The target is a lipocalin family protein from Bacteroides cellulosilyticus.

Target sequence (possibly a single domain): MKTFNFKWMAGMLLVMLCMGLSSCSDDDDDVDPSSLIGTWQLNHSKGYEIYDGEREDWDENDDSMFFRFETDGTCSEWEKGYEQDKEYGKYQIKGDKLIVIDSDSERSEATIKKLTSNRLELETKESGTDEYYDYSVFIKIQ

Starting nanobody, numbered sequentially along the chain: DVQLQASGGGSVQAGGSLRLSCVASQNIFSRYRMGWYRQVPGSQRERVALIRRVVIVYAGSVEGRFTISRDNAKNSIYLQMNNLKPEDSAVYYCRAASGIEYWGQGTQVTVSS

Backbone model:
């Protein structure tokens, strides 16, 4: 079984092993990074996980998580009611990928499937011995 | 509703180990964020370890000493606590959350110097 990297950024972002010389997609649908700045609250999550041979599915409304992205390239996340436990990281956008590097230098990656002034949709997937897929909708609150 | 039952607390001397268990009344891991929290009388309850699907986060004060894990077949999470210190003494609570939160009964951990 492959060991998943742990990360300070909880929730929908996972560390993925990137193949060496893989290039980022260069297309005309590149995400506008300025729309990401602000505070986002989770609204819905749908996905599945295959772990140790067992599959679990979810499709649920969930308003319990926040992500914040700053202009200086820092980001943070916290659970509703637990802002004092917020976790910090740094982020980049490359093409349609949101990349977060936590304070332990662990890298996570998600695909930005939609980003408007008030809506963010992220897709996260991991394949291998264990599998993980999540599609999450966030609503901007600041 | 989710019902949670935590167990495994007890008294140990500093440097010792304990393993906490939390059993849920139904399959929880695809839907709920699970975790261990602790509280000393007169203080806020604090997060110790969190597991969210494939993501694990620890409080800085326990990292390297505590390990959270899960067993989906038994609807359980565990907290292995090694190299215990007197400041780890607290009531430990298991939590499950997805929009709303459910708490287990506390289990007392007492670490004597």
């Amino acid at each position: 079984m492959k060991t998943f990297n742990f990360k300070w950024m909880a929730g929908m972002l996972l560390v993925m092993l990137c193949m060496g010389l893989s290039s980022c997609s260069d297309d005309d649908d590149d995400v506008d990074p300025s729309s990401l700045i602000g505070t986002w609250q989770l609204n819905h999550s749908k996905g599945y996980e295959i772990y140790d041979g067992e599959r679990e599915d979810w499709d649920e409304n969930d308003d319990s998580m926040f992500f914040r992205f700053e202009t200086d390239g820092t980001c943070s996340e916290w659970e509703k009611g637990y802002e004092q436990d917020k976790e910090y990281g740094k982020y980049q956008i490359k093409g349609d990928k949101l990349i977060v590097i936590d304070s332990d230098s662990e890298r996570s990656e998600a695909t930005i499937k939609k980003l408007t002034s008030n809506r963010l949709e992220l897709e996260t997937k991991e394949s291998g011995t264990d599998e993980y897929y999540d599609y999450s909708v966030f609503i901007k609150i600041q | 509703d989710v019902q949670l039952q935590a167990s495994g607390g007890g008294s140990v001397q500093a440097g010792g180990s304990l393993r906490l268990s939390c059993v849920a009344s139904q399959n929880i891991f695809s839907r709920y964020r699970m975790g261990w929290y602790r509280q000393v009388p007169g203080s806020q309850r604090e997060r110790v370890a969190l597991i969210r699907r494939v993501v694990i986060v620890y409080a800085g004060s326990v990292e390297g000493r505590f390990t959270i894990s899960r067993d989906n077949a038994k609807n359980s999470i565990y907290l292995q606590m090694n190299n215990l210190k007197p400041e780890d003494s607290a009531v430990y609570y298991c939590r499950a959350a997805s929009g709303i939160e459910y708490w287990g009964q506390g289990t007392q951990v007492t670490v004597s110097s």

All structures and outcomes below are computed predictions, and none comes from a binding experiment.

## Step 1: R31P/R95S

The first template, meaning the best design so far, is the starting nanobody. R31P/R95S replaces arginines in CDR1 and CDR3, whose contacts are unknown because the template cannot be placed reliably on the target. The pair is predicted to be harmful and is dropped. The variant cannot be placed either, so contacts offer no explanation.

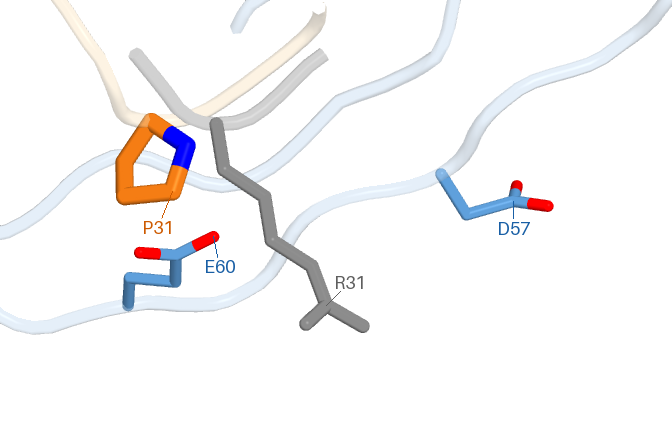
R31P near target D57 and E60, with the old side chain gray, the new one orange and target residues blue. Dashes in these pictures mark polar contacts in a single prediction; the text follows the consensus of the predictions, so the two can differ.

## Step 2: G99N

G99 in CDR3 has no side chain and, as yet, no assignable partner. The swap is predicted to be helpful, and G99N enters the template. The nanobody now takes a defined position, with N99 against target D62. A small polar amide plausibly suits this acidic loop, offering contact without adding negative charge.

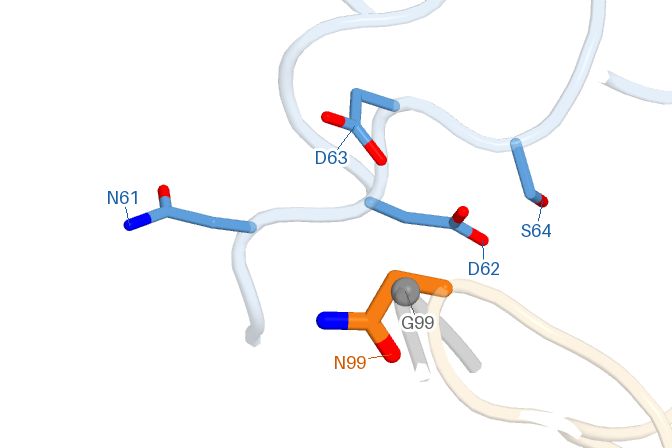
G99N with target N61, D62, D63 and S64.

## Step 3: V57D

V57 in CDR2 only grazes target K7 and E87. Aspartate here is predicted to be harmless, with no gain, so the template stands. D57 rests against target K7 and the pose shifts: binder R53 gains a salt bridge to target D134, while binder S30 stops resting against target E56. These changes may offset each other.

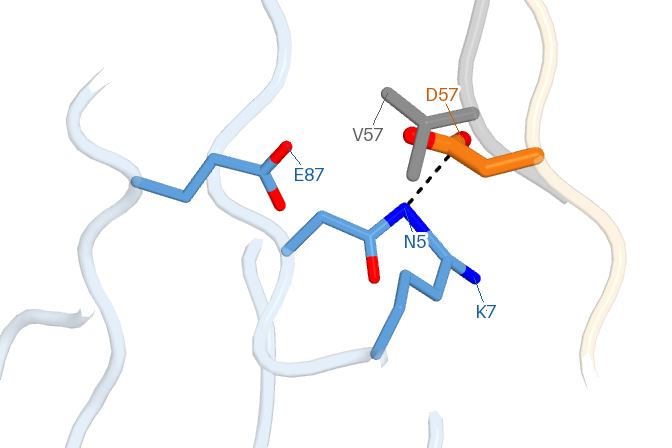
V57D with target N5, K7 and E87.

## Step 4: R95Q

R95 in CDR3 forms a salt bridge with target E79 and lies against target Y82. Its replacement by glutamine is predicted to be very harmful and is rejected. The variant has no dependable pose. Glutamine is polar but shorter and neutral, so the lost charge pairing is a likely cause.

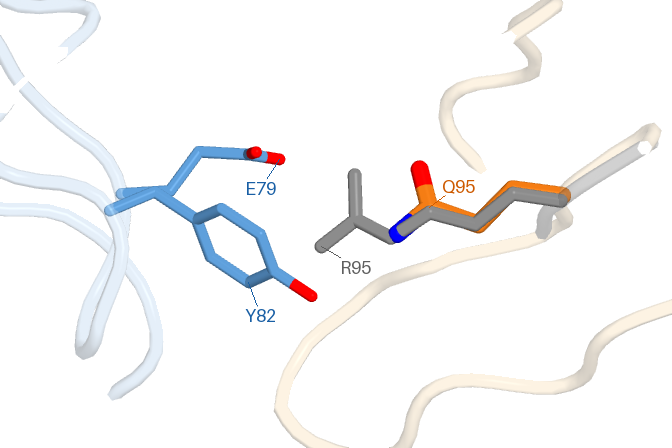
R95Q laid onto the template's pose, with target E79 and Y82.

## Step 5: R33Y

R33 in CDR1 hydrogen-bonds to target S64, contacts target M65 and E79, and forms a salt bridge with the latter. Tyrosine is predicted to be strongly harmful, and R33 stays. No reliable placement remains. A broad, rigid ring may be unable to fit here while serving both polar partners.

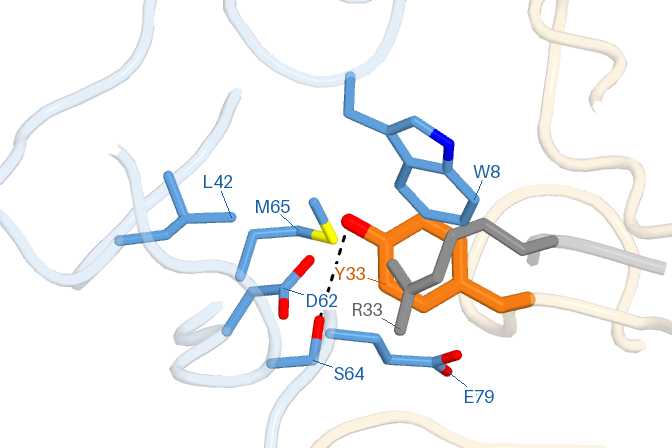
R33Y with target W8, L42, D62, S64, M65 and E79.

## Step 6: R52K/R95Y

R52 in CDR2 rests against target W8, while R95 in CDR3 engages target E79 and Y82. Together the swaps are predicted to be very harmful, and neither is kept. The pose becomes uncertain. Losing the R95 salt bridge could be enough, as step 4 suggests, but the share due to R52K is unknown.

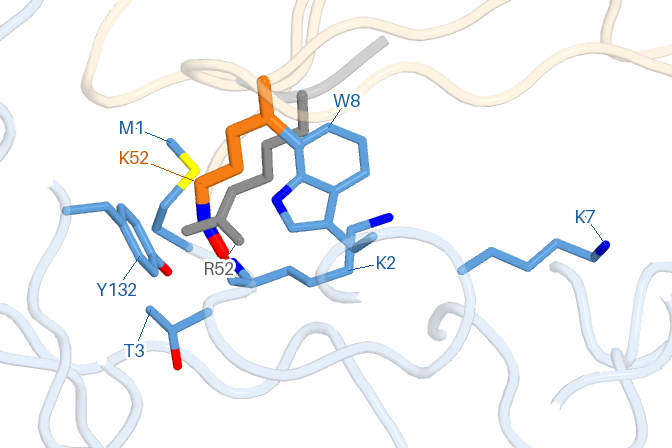
R52K with target M1, K2, T3, K7, W8 and Y132.

## Step 7: S98N

S98 in CDR3 makes a backbone hydrogen bond with target S64. Asparagine is predicted to be harmful, leaving the template unchanged. The variant cannot be positioned with confidence. A backbone bond does not explain a side-chain preference, though asparagine might alter the loop's shape or reach too far.

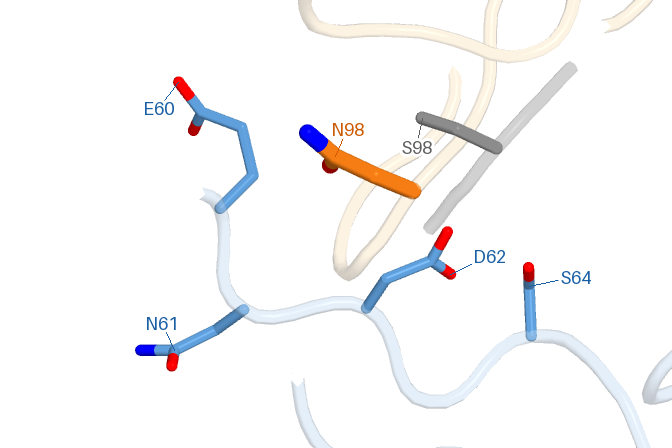
S98N with target E60, N61, D62 and S64.

## Step 8: V57E

CDR2 residue V57, in light contact with target K7 and E87, now becomes glutamate. The swap is predicted to be harmless but no better, and is not adopted. E57 lies against target K7 and close to the like charge of target E87, which may cancel any benefit. The pose shifts, and binder S30 again stops resting against target E56.

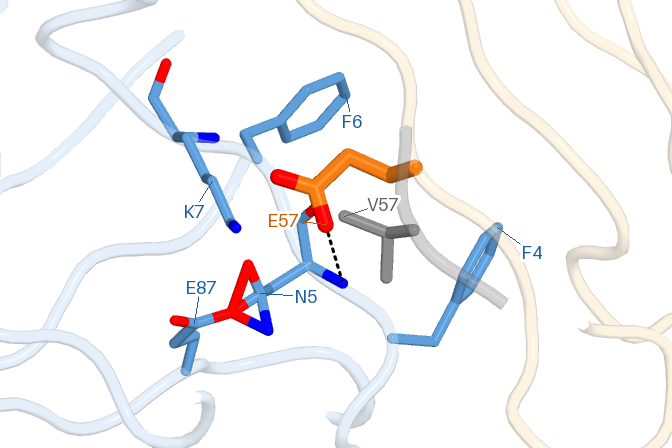
V57E with target F4, N5, F6, K7 and E87.

## Step 9: I28V

I28 in CDR1 has no consistent contact with the target. Shortening it to valine is predicted to be harmless, and the template remains as it is. V28 also lacks a partner, which probably explains the tolerance, although the pose shifts and binder S98 loses its backbone bond with target S64.

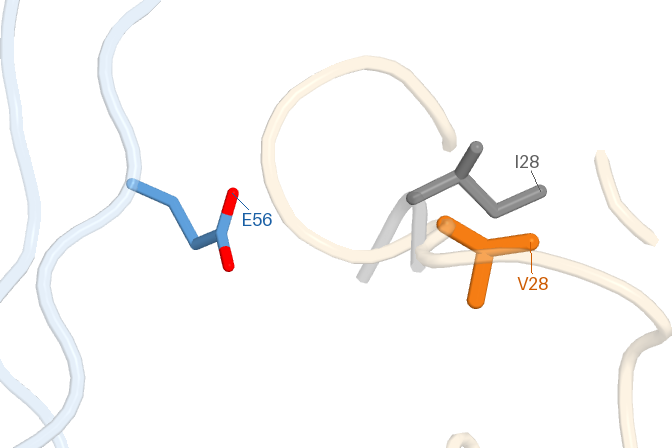
I28V with target E56.

## Step 10: S30R/R33H

Both positions are in CDR1. S30 hydrogen-bonds to target E49 and E56 and lies against them and W58, while R33 engages target S64, M65 and E79. The combination is predicted to be highly harmful and is discarded. No credible pose survives. Arginine might crowd position 30 despite the nearby acids, or histidine's ring might fit poorly at 33; the two effects cannot be separated.

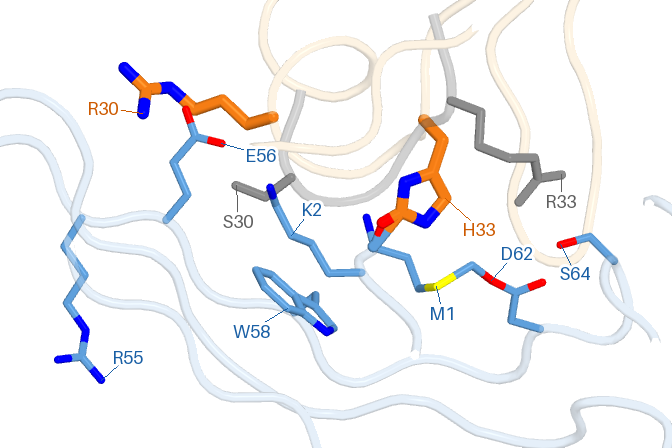
S30R/R33H with target M1, K2, R55, E56, W58, D62 and S64.

## Step 11: I56Y/E101M

I56 in CDR2 has no steady partner, whereas E101 in CDR3 touches and hydrogen-bonds to target Y82. This pair is predicted to be very harmful and is not carried forward. Placement becomes unreliable. Methionine is a poor substitute for a carboxylate in hydrogen bonding, but added bulk at position 56 could also be responsible.

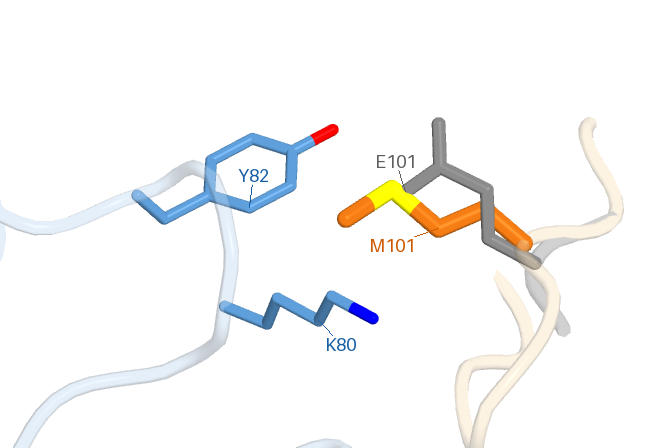
E101M laid onto the template's pose, with target K80 and Y82.

## Step 12: V57P

Proline replaces V57, the CDR2 residue that brushes target K7 and E87. Despite constraining the backbone, it is predicted to be harmless; lacking an advantage, it is not kept. P57 contacts target K7 in a shifted pose. With aspartate, glutamate and proline all tolerated, this position appears to matter little.

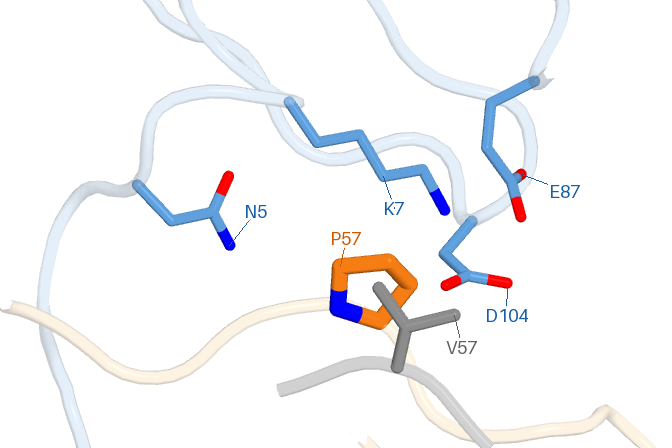
V57P with target N5, K7, E87 and D104.

## Step 13: R33N

Asparagine takes the place of R33 in CDR1, which contacts target S64 and M65 and pairs with the charge of target E79. The change is predicted to be harmless, and the template keeps R33. N33 hydrogen-bonds to both S64 and E79. As the pose shifts, binder Y37 gains a hydrogen bond to target E79 and contact with target Y82, binder R52 forms a salt bridge with target D62, and binder S98 loses its backbone bond. A compact hydrogen-bond donor, aided by these new contacts, can apparently replace the charge where a tyrosine ring cannot.

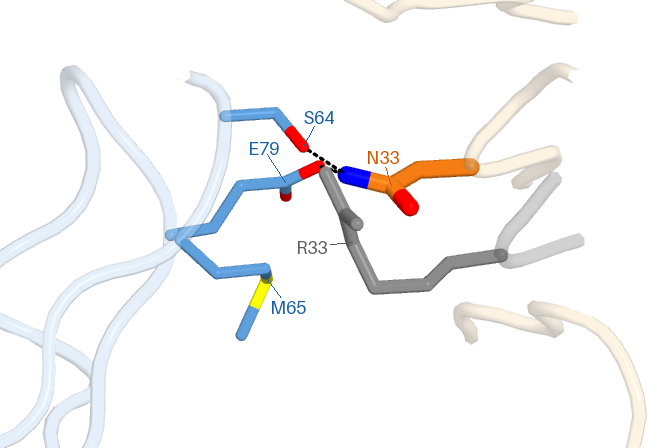
R33N with target S64, M65 and E79.

## Step 14: S30G

S30 in CDR1 sits against target E49, E56 and W58, hydrogen-bonding to both glutamates. Removing its side chain is predicted to be helpful, and S30G joins G99N in the template. G30 and neighboring binder F29 each make a backbone hydrogen bond with target E56, and binder N72 gains contact with target E54. Glycine probably lets the loop settle closer, outweighing the serine's lost bonds.

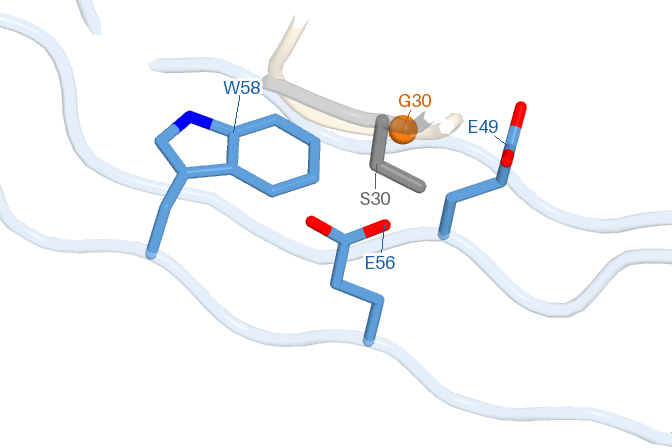
S30G with target E49, E56 and W58.

## Step 15: G30E

G30 in CDR1 meets target E56 through a backbone hydrogen bond. Glutamate here is predicted to be severely harmful, so glycine stays. The variant has no trustworthy pose. The swap likely adds bulk where the loop needs room, and puts negative charge beside target E49 and E56.

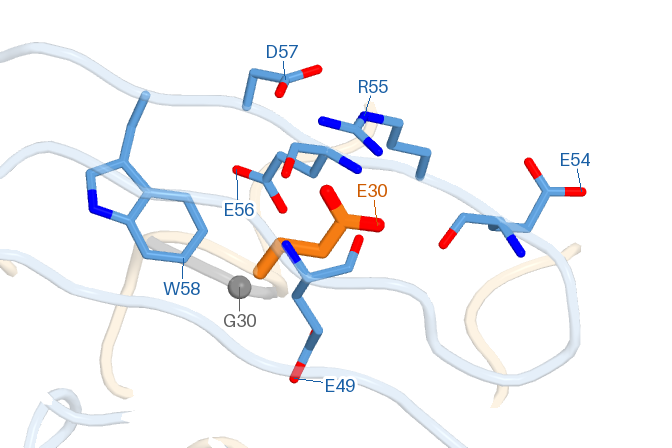
G30E laid onto the template's pose, with target E49, E54, R55, E56, D57 and W58.

## Step 16: V55F/S98T

V55 in CDR2 rests against target N5, and S98 in CDR3 has a backbone hydrogen bond with target S64. Jointly the swaps are predicted to be helpful, and both enter the template. F55 only skims target M9 and S108, T98 lightly touches target D62 and S64, and binder N99 loses a hydrogen bond to the backbone of target N61. These contacts do not explain the gain, and neither swap can be credited alone.

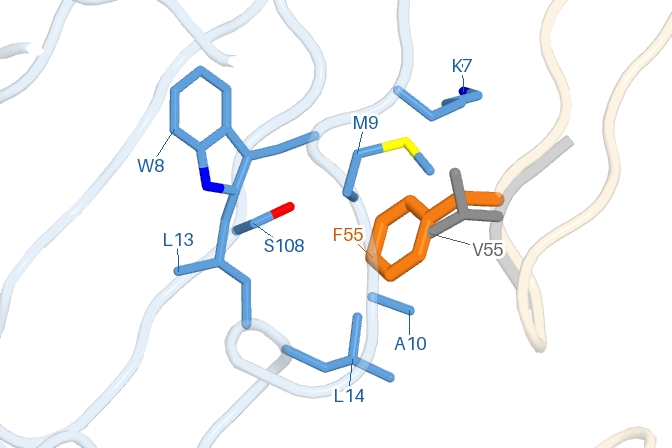
V55F with target K7, W8, M9, A10, L13, L14 and S108.

## What the target favors

The best design overall is S30G/V55F/S98T/G99N. It is predicted to bind far better than the starting nanobody, with moderate confidence in the modelled interface.

Final sequence: DVQLQASGGGSVQAGGSLRLSCVASQNIFGRYRMGWYRQVPGSQRERVALIRRVFIVYAGSVEGRFTISRDNAKNSIYLQMNNLKPEDSAVYYCRAATNIEYWGQGTQVTVSS

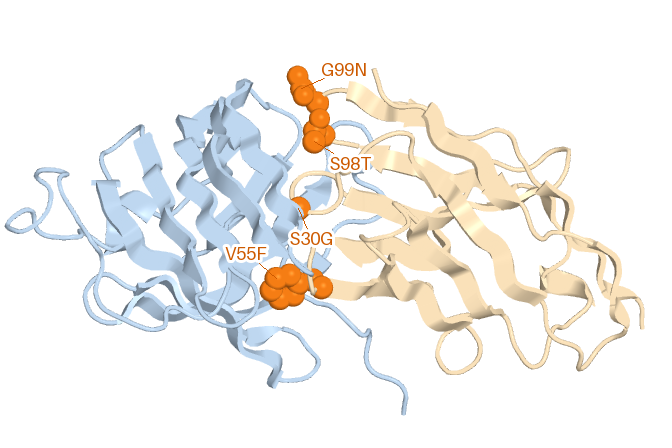
The final complex, with the target pale blue, the binder pale orange and the side chains that differ from the start as orange spheres.

The predictions favor a binder that meets this acidic surface with well-placed arginines. Binder R95 and R33 both form salt bridges with target E79, while binder R95 and E101 lie against target Y82, E101 also hydrogen-bonding to it. Arginine is the only favored residue among those tried at 95. Position 33 seems to need a donor able to reach target S64 and E79, either arginine or asparagine.

Further salt bridges join binder R31 to target E60 and, from the framework, binder R47 to target E87, binder R70 to target E49, and binder E63 to target K2. Binder R47, R70 and R53 also rest against target D85, Y51 and Y132, respectively. None of these binder positions is tested alone.

Elsewhere, the predictions favor glycine at binder position 30, apparently for a close backbone approach to target E56, and asparagine at 99, beside the target's acidic loop. F55 and T98 are supported only as a pair, and positions 28 and 57 tolerate the swaps tried without gain. The predictions argue against removing R95, an aromatic ring at 33, a long side chain (especially an acidic one) at 30 and asparagine at 98, and, less certainly, against replacing E101 with a nonpolar residue.